Changing a minibinder against the UPF0254 protein Maeo_0668

The target was Maeo_0668, a UPF0254 family protein from Methanococcus aeolicus. Its binding site joined a loop and short helix early in the chain with the last helix and tail. Every structure described here was computed, and every effect on binding is a prediction rather than a measurement.

Target sequence: MITVATAECFTLGKIGTTIHKIASGYEECKNHRYYNIINGNVKIISSSFIPSIEGAEKLLNLGAPLPKCDYEYSYSKAYTEKNDLKVAHILAKGLKNSLNCNIAIATTAGVGRGGICIISDKNEYLFTTDIEGDLISKKNIIQRQKNGIDKTINKFVEILKKEYFL

Starting binder, 84 residues: GRSGPDDDDASPEEQSEIVAEVVEDLEDYWRAKRAGRGEEFPNQVELSREDVLQRAAQFYTQARNLGDDELAARVARFIAEVSS

Predicted starting complex, target first:
């Protein structure tokens, strides 16, 4: 059983909940393209939607301090793409340290394409969505979110197949 | 991610192609390991013989459930290979 933990910001916890529904065998998932890979092979041990720096720092055993946010506007705090990638990496490492899971997934996106990190037992993967978005001006937020969820799940399944023979 | 269940669905044929890809990877891993070339797979978890057989048994069941008799026969031959 491959153990998985997620810490999600811009993807709203949907990566963790989607993987969980397939893994646990929800009826609506039985025809999913990844059903045979995920169902009965994966356990989500924690799925967290953490929309704030403060929440991440208080809930996770982070190995490094998070960068100061690049943008601060009223009730919004956000990063550039470069810092989103850094943050995603720190969060994924924090999950691995805190939960000792096989695979950790972290996502965050402010201004740019966002940052996504997956850390497996063998490798670390750091990448962006394909969509430029802007949390401050509210541009392309939903499109970037959908692309990020898809891209992350596809990469996660690739890791299961290639590294875990699943 | 996926926007809805139907957008993410795949036919039995598409699902069988996905299973076949992993079967090939497992076959390559076992044969390399048996030949003393396990170091060619540095990015994979280590599998015991029992682990390989457990995965192969699962792939056989999946192939049968998908109606892919050719893949099921391939996996059965691989199980015999690992067991010999």
């Amino acid at each position: 059983m491959i153990t998985v933990a997620t810490a999600e910001c811009f993807t709203l916890g949907k990566i963790g909940t989607t993987i969980h529904k397939i893994a646990s065998g929800y009826e609506e998932c039985k025809n999913h393209r990844y059903y045979n890979i995920i169902n009965g092979n994966v356990k989500i041990i924690s799925s967290s939607f953490i929309p704030s720096i403060e929440g991440a720092e208080k809930l996770l055993n982070l190995g490094a301090p998070l960068p100061k946010c690049d943008y601060e506007y009223s009730y919004s705090k956000a990063y550039t793409e470069k810092n989103d990638l850094k943050v995603a990496h720190i969060l994924a490492k924090g999950l691995k340290n805190s939960l000792n899971c096989n695979i950790a997934i972290a996502t965050t996106a402010g201004v740019g394409r966002g940052g996504i990190c997956i850390i497996s037992d063998k490798n670390e993967y750091l990448f962006t969505t394909d969509i430029e978005g802007d949390l401050i001006s509210k541009k392309n937020i939903i499109q970037r979110q959908k692309n990020g969820i898809d891209k992350t799940i596809n990469k996660f399944v690739e890791i299961l197949k290639k590294e875990y023979f699943l | 991610g996926r926007s809805g269940p139907d957008d993410d669905d795949a036919s039995p044929e598409e699902q069988s192609e996905i299973v076949a890809e992993v079967v090939e990877d497992l076959e390559d891993y076992w044969r390399a390991k048996r030949a003393g070339r396990g170091e060619e797979f540095p990015n994979q978890v280590e599998l015991s013989r029992e682990d390989v057989l457990q995965r192969a048994a699962q792939f056989y069941t999946q192939a049968r459930n998908l109606g892919d008799d050719e893949l099921a026969a391939r996996v059965a031959r691989f199980i015999a290979e690992v067991s010999s």

The binder's opening loop ran along target Asn31 to Arg33. Its first two helices and their connecting loop met target Lys161 to Leu166, and the helices also reached target Asn36. All changes below were made in the binder.

The first mutant changed glutamine 44 to glycine and valine 45 to tryptophan. Gln44 had hydrogen bonded to the backbone of target Lys162, while Val45 had paired backbones with target Glu163 and touched Tyr164. These changes probably impaired binding severely. The binder had no reliable placement, perhaps because a flexible glycine beside a bulky ring upset the backbone pairing.

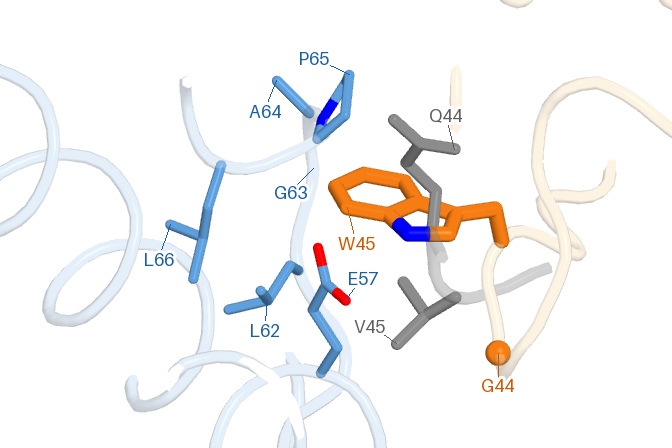
Valine 45 to tryptophan and glutamine 44 to glycine near target Glu57 and Leu62 to Leu66, with the old binder overlaid on the new pose, old side chains gray, new ones orange and target residues blue. Throughout, dashed lines are the polar contacts of just the one model drawn; the discussion ignores those that don't recur across predictions.

Next came glycine 1 to methionine, aspartate 9 to serine and glutamine 44 to methionine. Gly1 had lacked a steady partner, Asp9 had touched target Asn31, and Gln44 had lain against target Glu163 and Phe165. This form was predicted to grip far less tightly than the start. Both methionines made contacts, but Ser9 only grazed the target and binder Glu21 lost its salt bridge to target Lys161, losses that may have outweighed the gains.

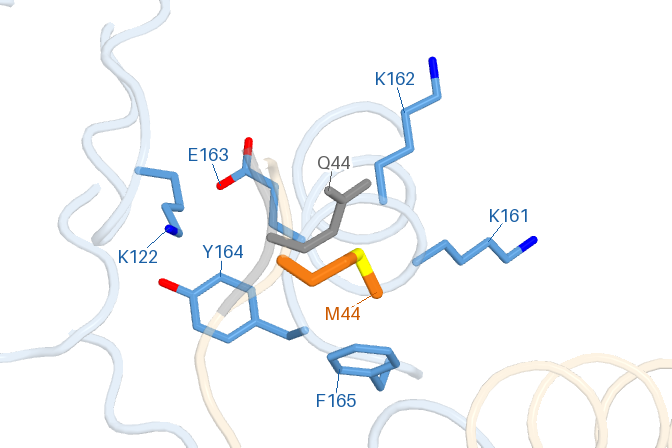
Glutamine 44 to methionine, with target Lys122 and Lys161 to Phe165.

Another mutant combined proline 5 to asparagine, valine 22 to tryptophan and valine 45 to leucine. Pro5 had made no lasting contact, Val22 in the first helix had nestled against target Lys161, Phe165 and Leu166, and Val45 had touched target Tyr164. The result was likely a far looser binder than the start. No dependable pose emerged, possibly because tryptophan could not fit the valine's space.

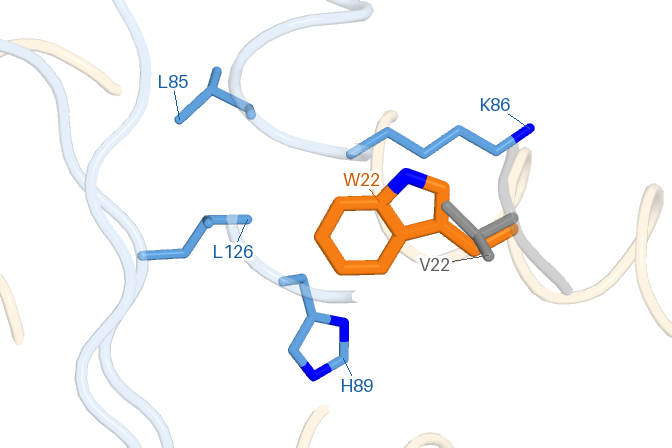
Valine 22 to tryptophan, with target Leu85, Lys86, His89 and Leu126.

Aspartate 25 to tyrosine was paired with glutamine 44 to alanine. Asp25 in the first helix had formed a salt bridge with target Lys162, whose backbone Gln44 had bonded. Predicted binding was enhanced over the start, and this became the best design so far. Tyr25 lay against target Lys161, Lys162 and Phe165, while Ala44 still touched target Glu163 and Phe165. An aromatic ring may suit these lysine stems and the phenylalanine better than an exposed charge, though neither change was tested alone.

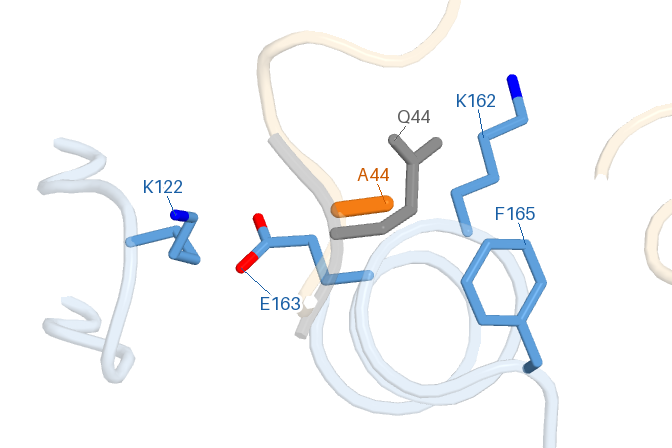
Glutamine 44 to alanine, with target Lys122, Lys162, Glu163 and Phe165.

That design received arginine 2 to tryptophan, asparagine 43 to glutamine and phenylalanine 59 to tyrosine. Arg2 had brushed target Lys146 and Asp150, Asn43 had touched target Asn123, and Phe59 in the second helix had rested on target Leu166. The model indicated a greatly weakened interface. Gln43 and Tyr59 gained hydrogen bonds, Trp2 found no steady partner, and binder Val22 lost target Phe165. The added hydroxyl may have disturbed the packing around the target's tail.

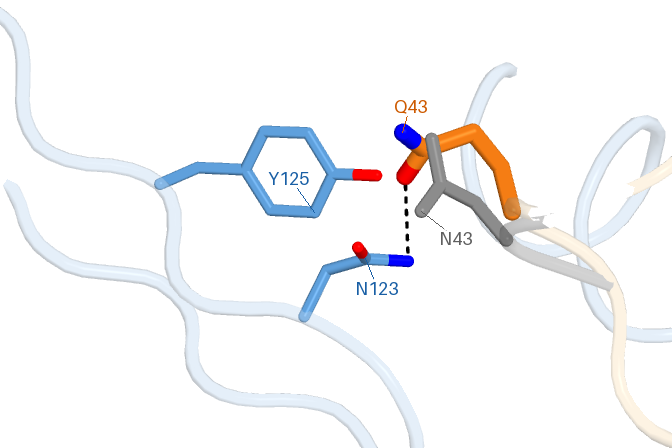
Asparagine 43 to glutamine, with target Asn123 and Tyr125.

Aspartate 9 to serine was then tried with glutamine 15 to tryptophan. Asp9 had touched target Asn31, and Gln15 in the first helix had hydrogen bonded to target Asn36. The model expected binding to fall far below that of the best design so far. Trp15 spread across target His32 to Asn36, but Ser9 made little contact, and binder Ile18 and Glu21 lost target Arg33 and Lys161, respectively. The large ring may have displaced the helix.

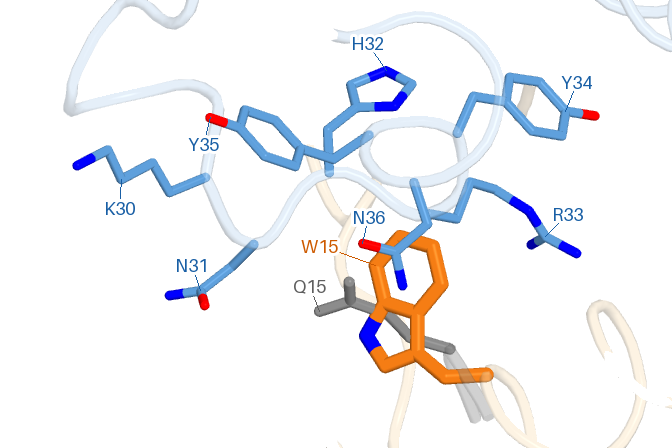
Glutamine 15 to tryptophan, with target Lys30 to Asn36.

The next mutant carried aspartate 8 to glutamate, glutamate 21 to aspartate and alanine 44 to tryptophan. Asp8 had paired backbones with target Arg33, Glu21 had bridged to target Lys161, and Ala44 had touched target Glu163 and Phe165. Binding was predicted to be badly impaired. The binder could not be placed with confidence, so crowding at position 44 is only a plausible explanation.

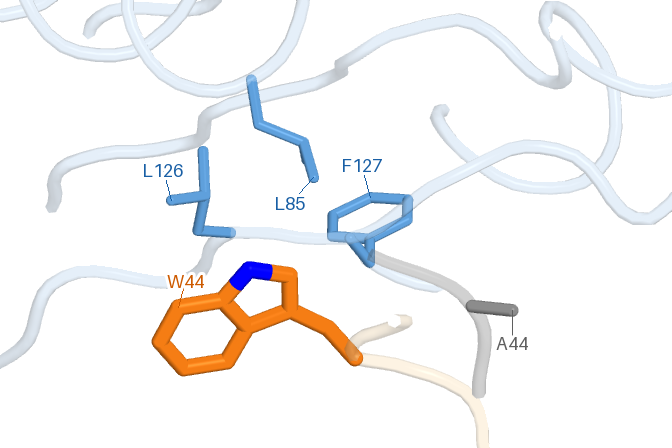
Alanine 44 to tryptophan, with target Leu85, Leu126 and Phe127.

Aspartate 9 to phenylalanine, glutamine 15 to arginine, valine 22 to leucine and asparagine 43 to aspartate came together. The old residues had met, in order, target Asn31, Asn36, the patch around Phe165, and Asn123. This form was modelled as gripping less tightly than the best design so far. Asp43 gained a salt bridge to target Lys162, but Arg15 only skimmed the surface, Leu22 missed target Phe165, and binder Ile18 lost target Arg33 and Ile37. The longer leucine may have unseated the first helix.

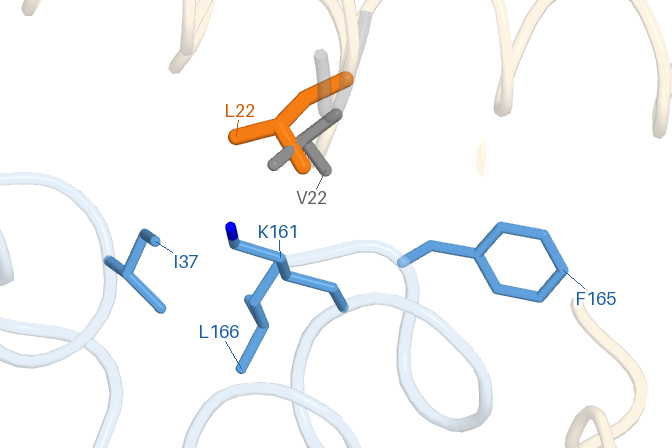
Valine 22 to leucine, with target Ile37, Lys161, Phe165 and Leu166.

Glutamine 15 to arginine was also combined with glutamine 58 to lysine and serine 83 to glutamine. Gln15 and Gln58 had hydrogen bonded to target Asn36 and Asn41, respectively, while Ser83 had no regular contact. The prediction was a tighter binder, which became the best design so far. Arg15 lay along target Asn31 and Arg33, Lys58 kept the bond to target Asn41, and Gln83 stayed free. Binder Pro5 also reached target Thr18, His32 and Ile149, suggesting a better seated opening loop.

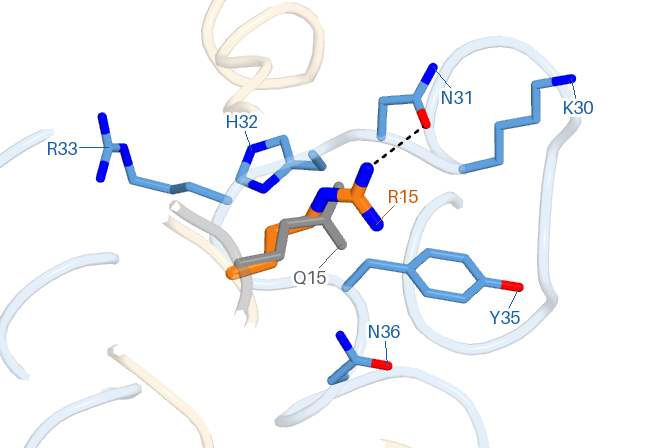
Glutamine 15 to arginine, with target Lys30 to Arg33, Tyr35 and Asn36.

Then came serine 3 to proline, aspartate 8 to proline, alanine 20 to arginine and glutamine 62 to alanine. Ser3 and Ala20 had lacked steady partners, Asp8 had held target Arg33 by backbone bond and salt bridge, and Gln62 had bonded to the backbone of target Asn36. Computed binding was slightly enhanced, and all four changes were carried forward. Pro8 kept the backbone bond, Ala62 still touched target Asn36, and binder Arg15 and Tyr25 gained bonds to the backbones of target Lys30 and Lys162. The prolines may have stiffened the loop enough to offset lost contacts, including those Pro5 had just gained.

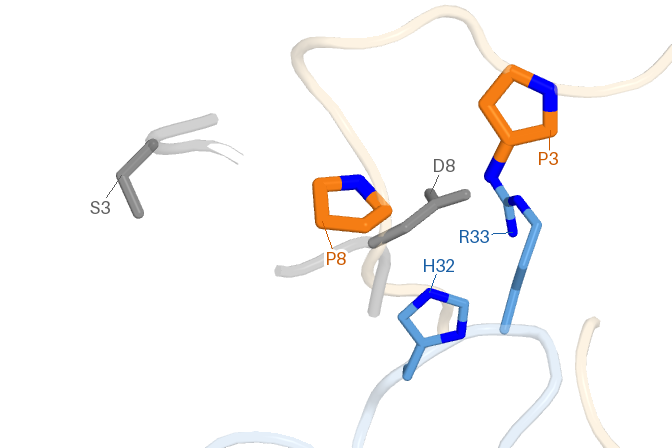
Aspartate 8 to proline and serine 3 to proline, with target His32 and Arg33.

The following mutant changed arginine 2 to tyrosine, alanine 44 to tyrosine, valine 45 to glutamine and leucine 47 to asparagine. Arg2 had been unengaged, while the other three had covered target Glu163 to Phe165. According to the model, the interface weakened sharply. No trustworthy pose was found. Added bulk and polar amides plausibly spoiled the loop's fit against the target's aromatic rings.

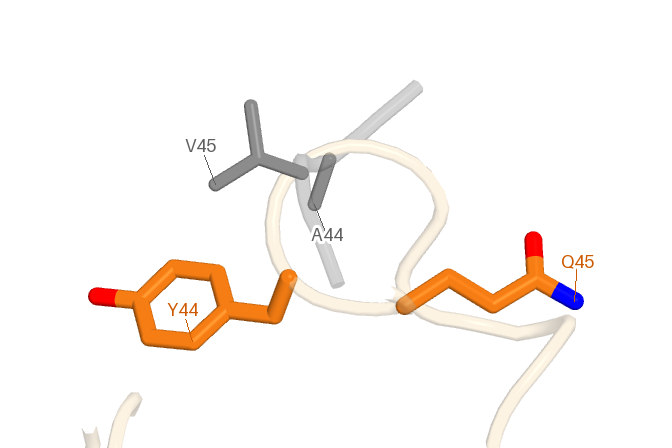
Valine 45 to glutamine and alanine 44 to tyrosine, with the old binder overlaid on the new pose.

Arginine 15 to glutamine and alanine 44 to glutamine restored two starting residues. Arg15 had engaged target Lys30, Asn31 and Arg33, and Ala44 had touched target Glu163 and Phe165. Binding was expected to fall steeply from the best design so far. Both glutamines made hydrogen bonds, but binder Pro8 and Tyr25 lost theirs to the target backbone. Arginine, alanine or both seemed to help other residues sit well.

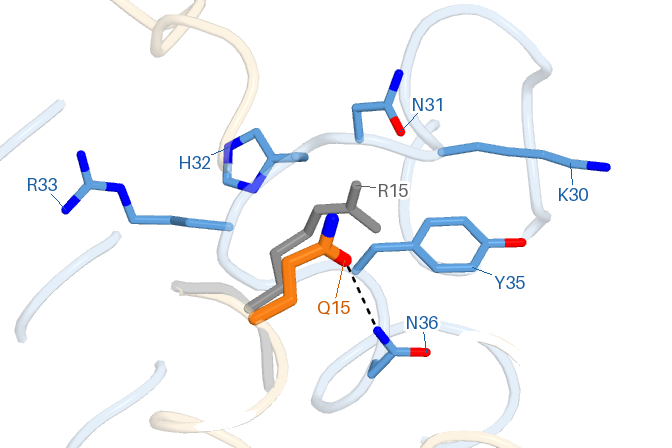
Arginine 15 to glutamine, with target Lys30 to Arg33, Tyr35 and Asn36.

Proline 5 to leucine was paired with asparagine 43 to aspartate. Pro5 had rested on target Lys146, and Asn43 had only brushed the surface around target Asn123 and Lys162. These changes probably made little difference to predicted binding and were not kept. Leu5 touched target Thr18, and binder Asp43 and Arg2 formed salt bridges with target Lys162 and Asp150. Binder Pro8 and Arg15 lost bonds to the target backbone, so gains and losses may have cancelled.

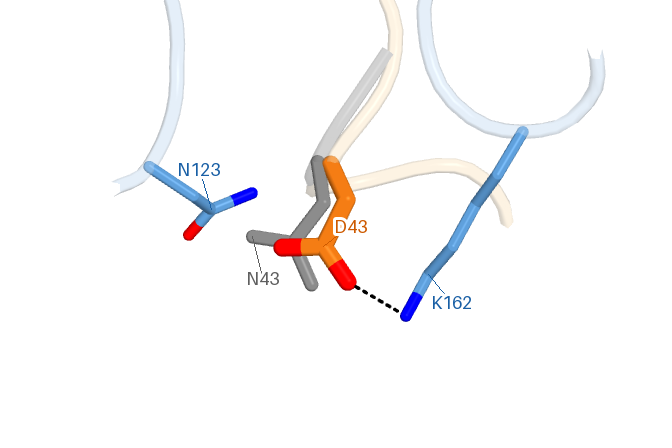
Asparagine 43 to aspartate, with target Asn123 and Lys162.

Another mutant joined arginine 2 to alanine, proline 8 to aspartate, glutamate 21 to tyrosine and alanine 44 to methionine. Arg2 and Glu21 had made little contact, Pro8 had held target His32 and Arg33, and Ala44 had met target Glu163 and Phe165. This form was predicted to grip far less tightly than the best design so far. Its placement was too uncertain for contacts to explain why, though position 44 had again grown larger.

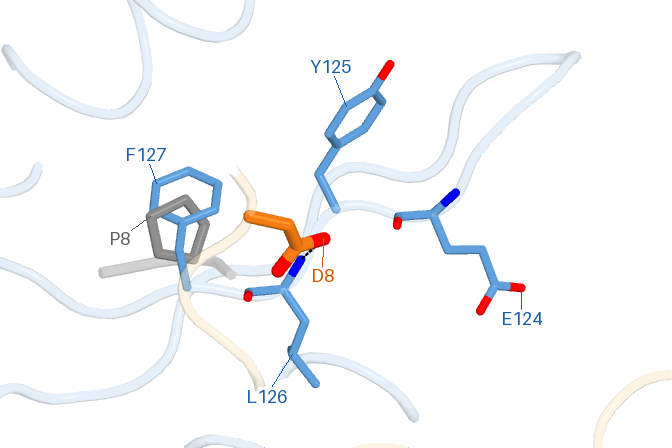
Proline 8 to aspartate, with target Glu124 to Phe127.

The best design overall carried Pro3, Pro8, Arg15, Arg20, Tyr25, Ala44, Lys58, Ala62 and Gln83. It was predicted to bind far better than the start, with a confidently modelled interface.

Final binder: GRPGPDDPDASPEERSEIVREVVEYLEDYWRAKRAGRGEEFPNAVELSREDVLQRAAKFYTAARNLGDDELAARVARFIAEVQS

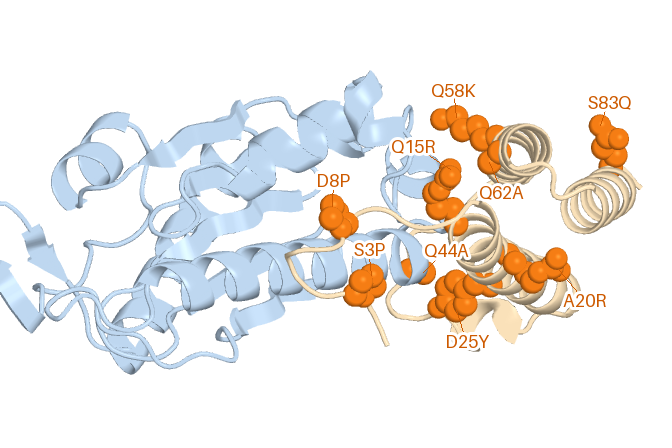
The final complex, with the target pale blue, the binder pale orange and side chains that differ from the start as orange spheres.

The predictions favored a largely nonpolar cradle for target Phe165 and Leu166, built from binder Val22, Tyr25, Leu26, Tyr29, Phe41, Leu47 and Phe59, with binder Val45 and Arg55 bonding to the nearby target backbone. They preferred a compact side chain at binder position 22, an aromatic one at 25 and alanine at 44. Along target Lys30 to Arg33, they favored backbone pairing by binder Pro8 and Ala10, a long hydrogen bond donor such as arginine at 15, and nonpolar packing by Ile18.

They disfavored mutants with more bulk at binder positions 22 or 44, replacements for Val45, a polar residue at 47, serine at 9, tryptophan at 15 or tyrosine at 59, although these changes always came with others and none can be blamed alone. New contacts tended to improve predicted binding only when the existing packing and backbone pairing survived.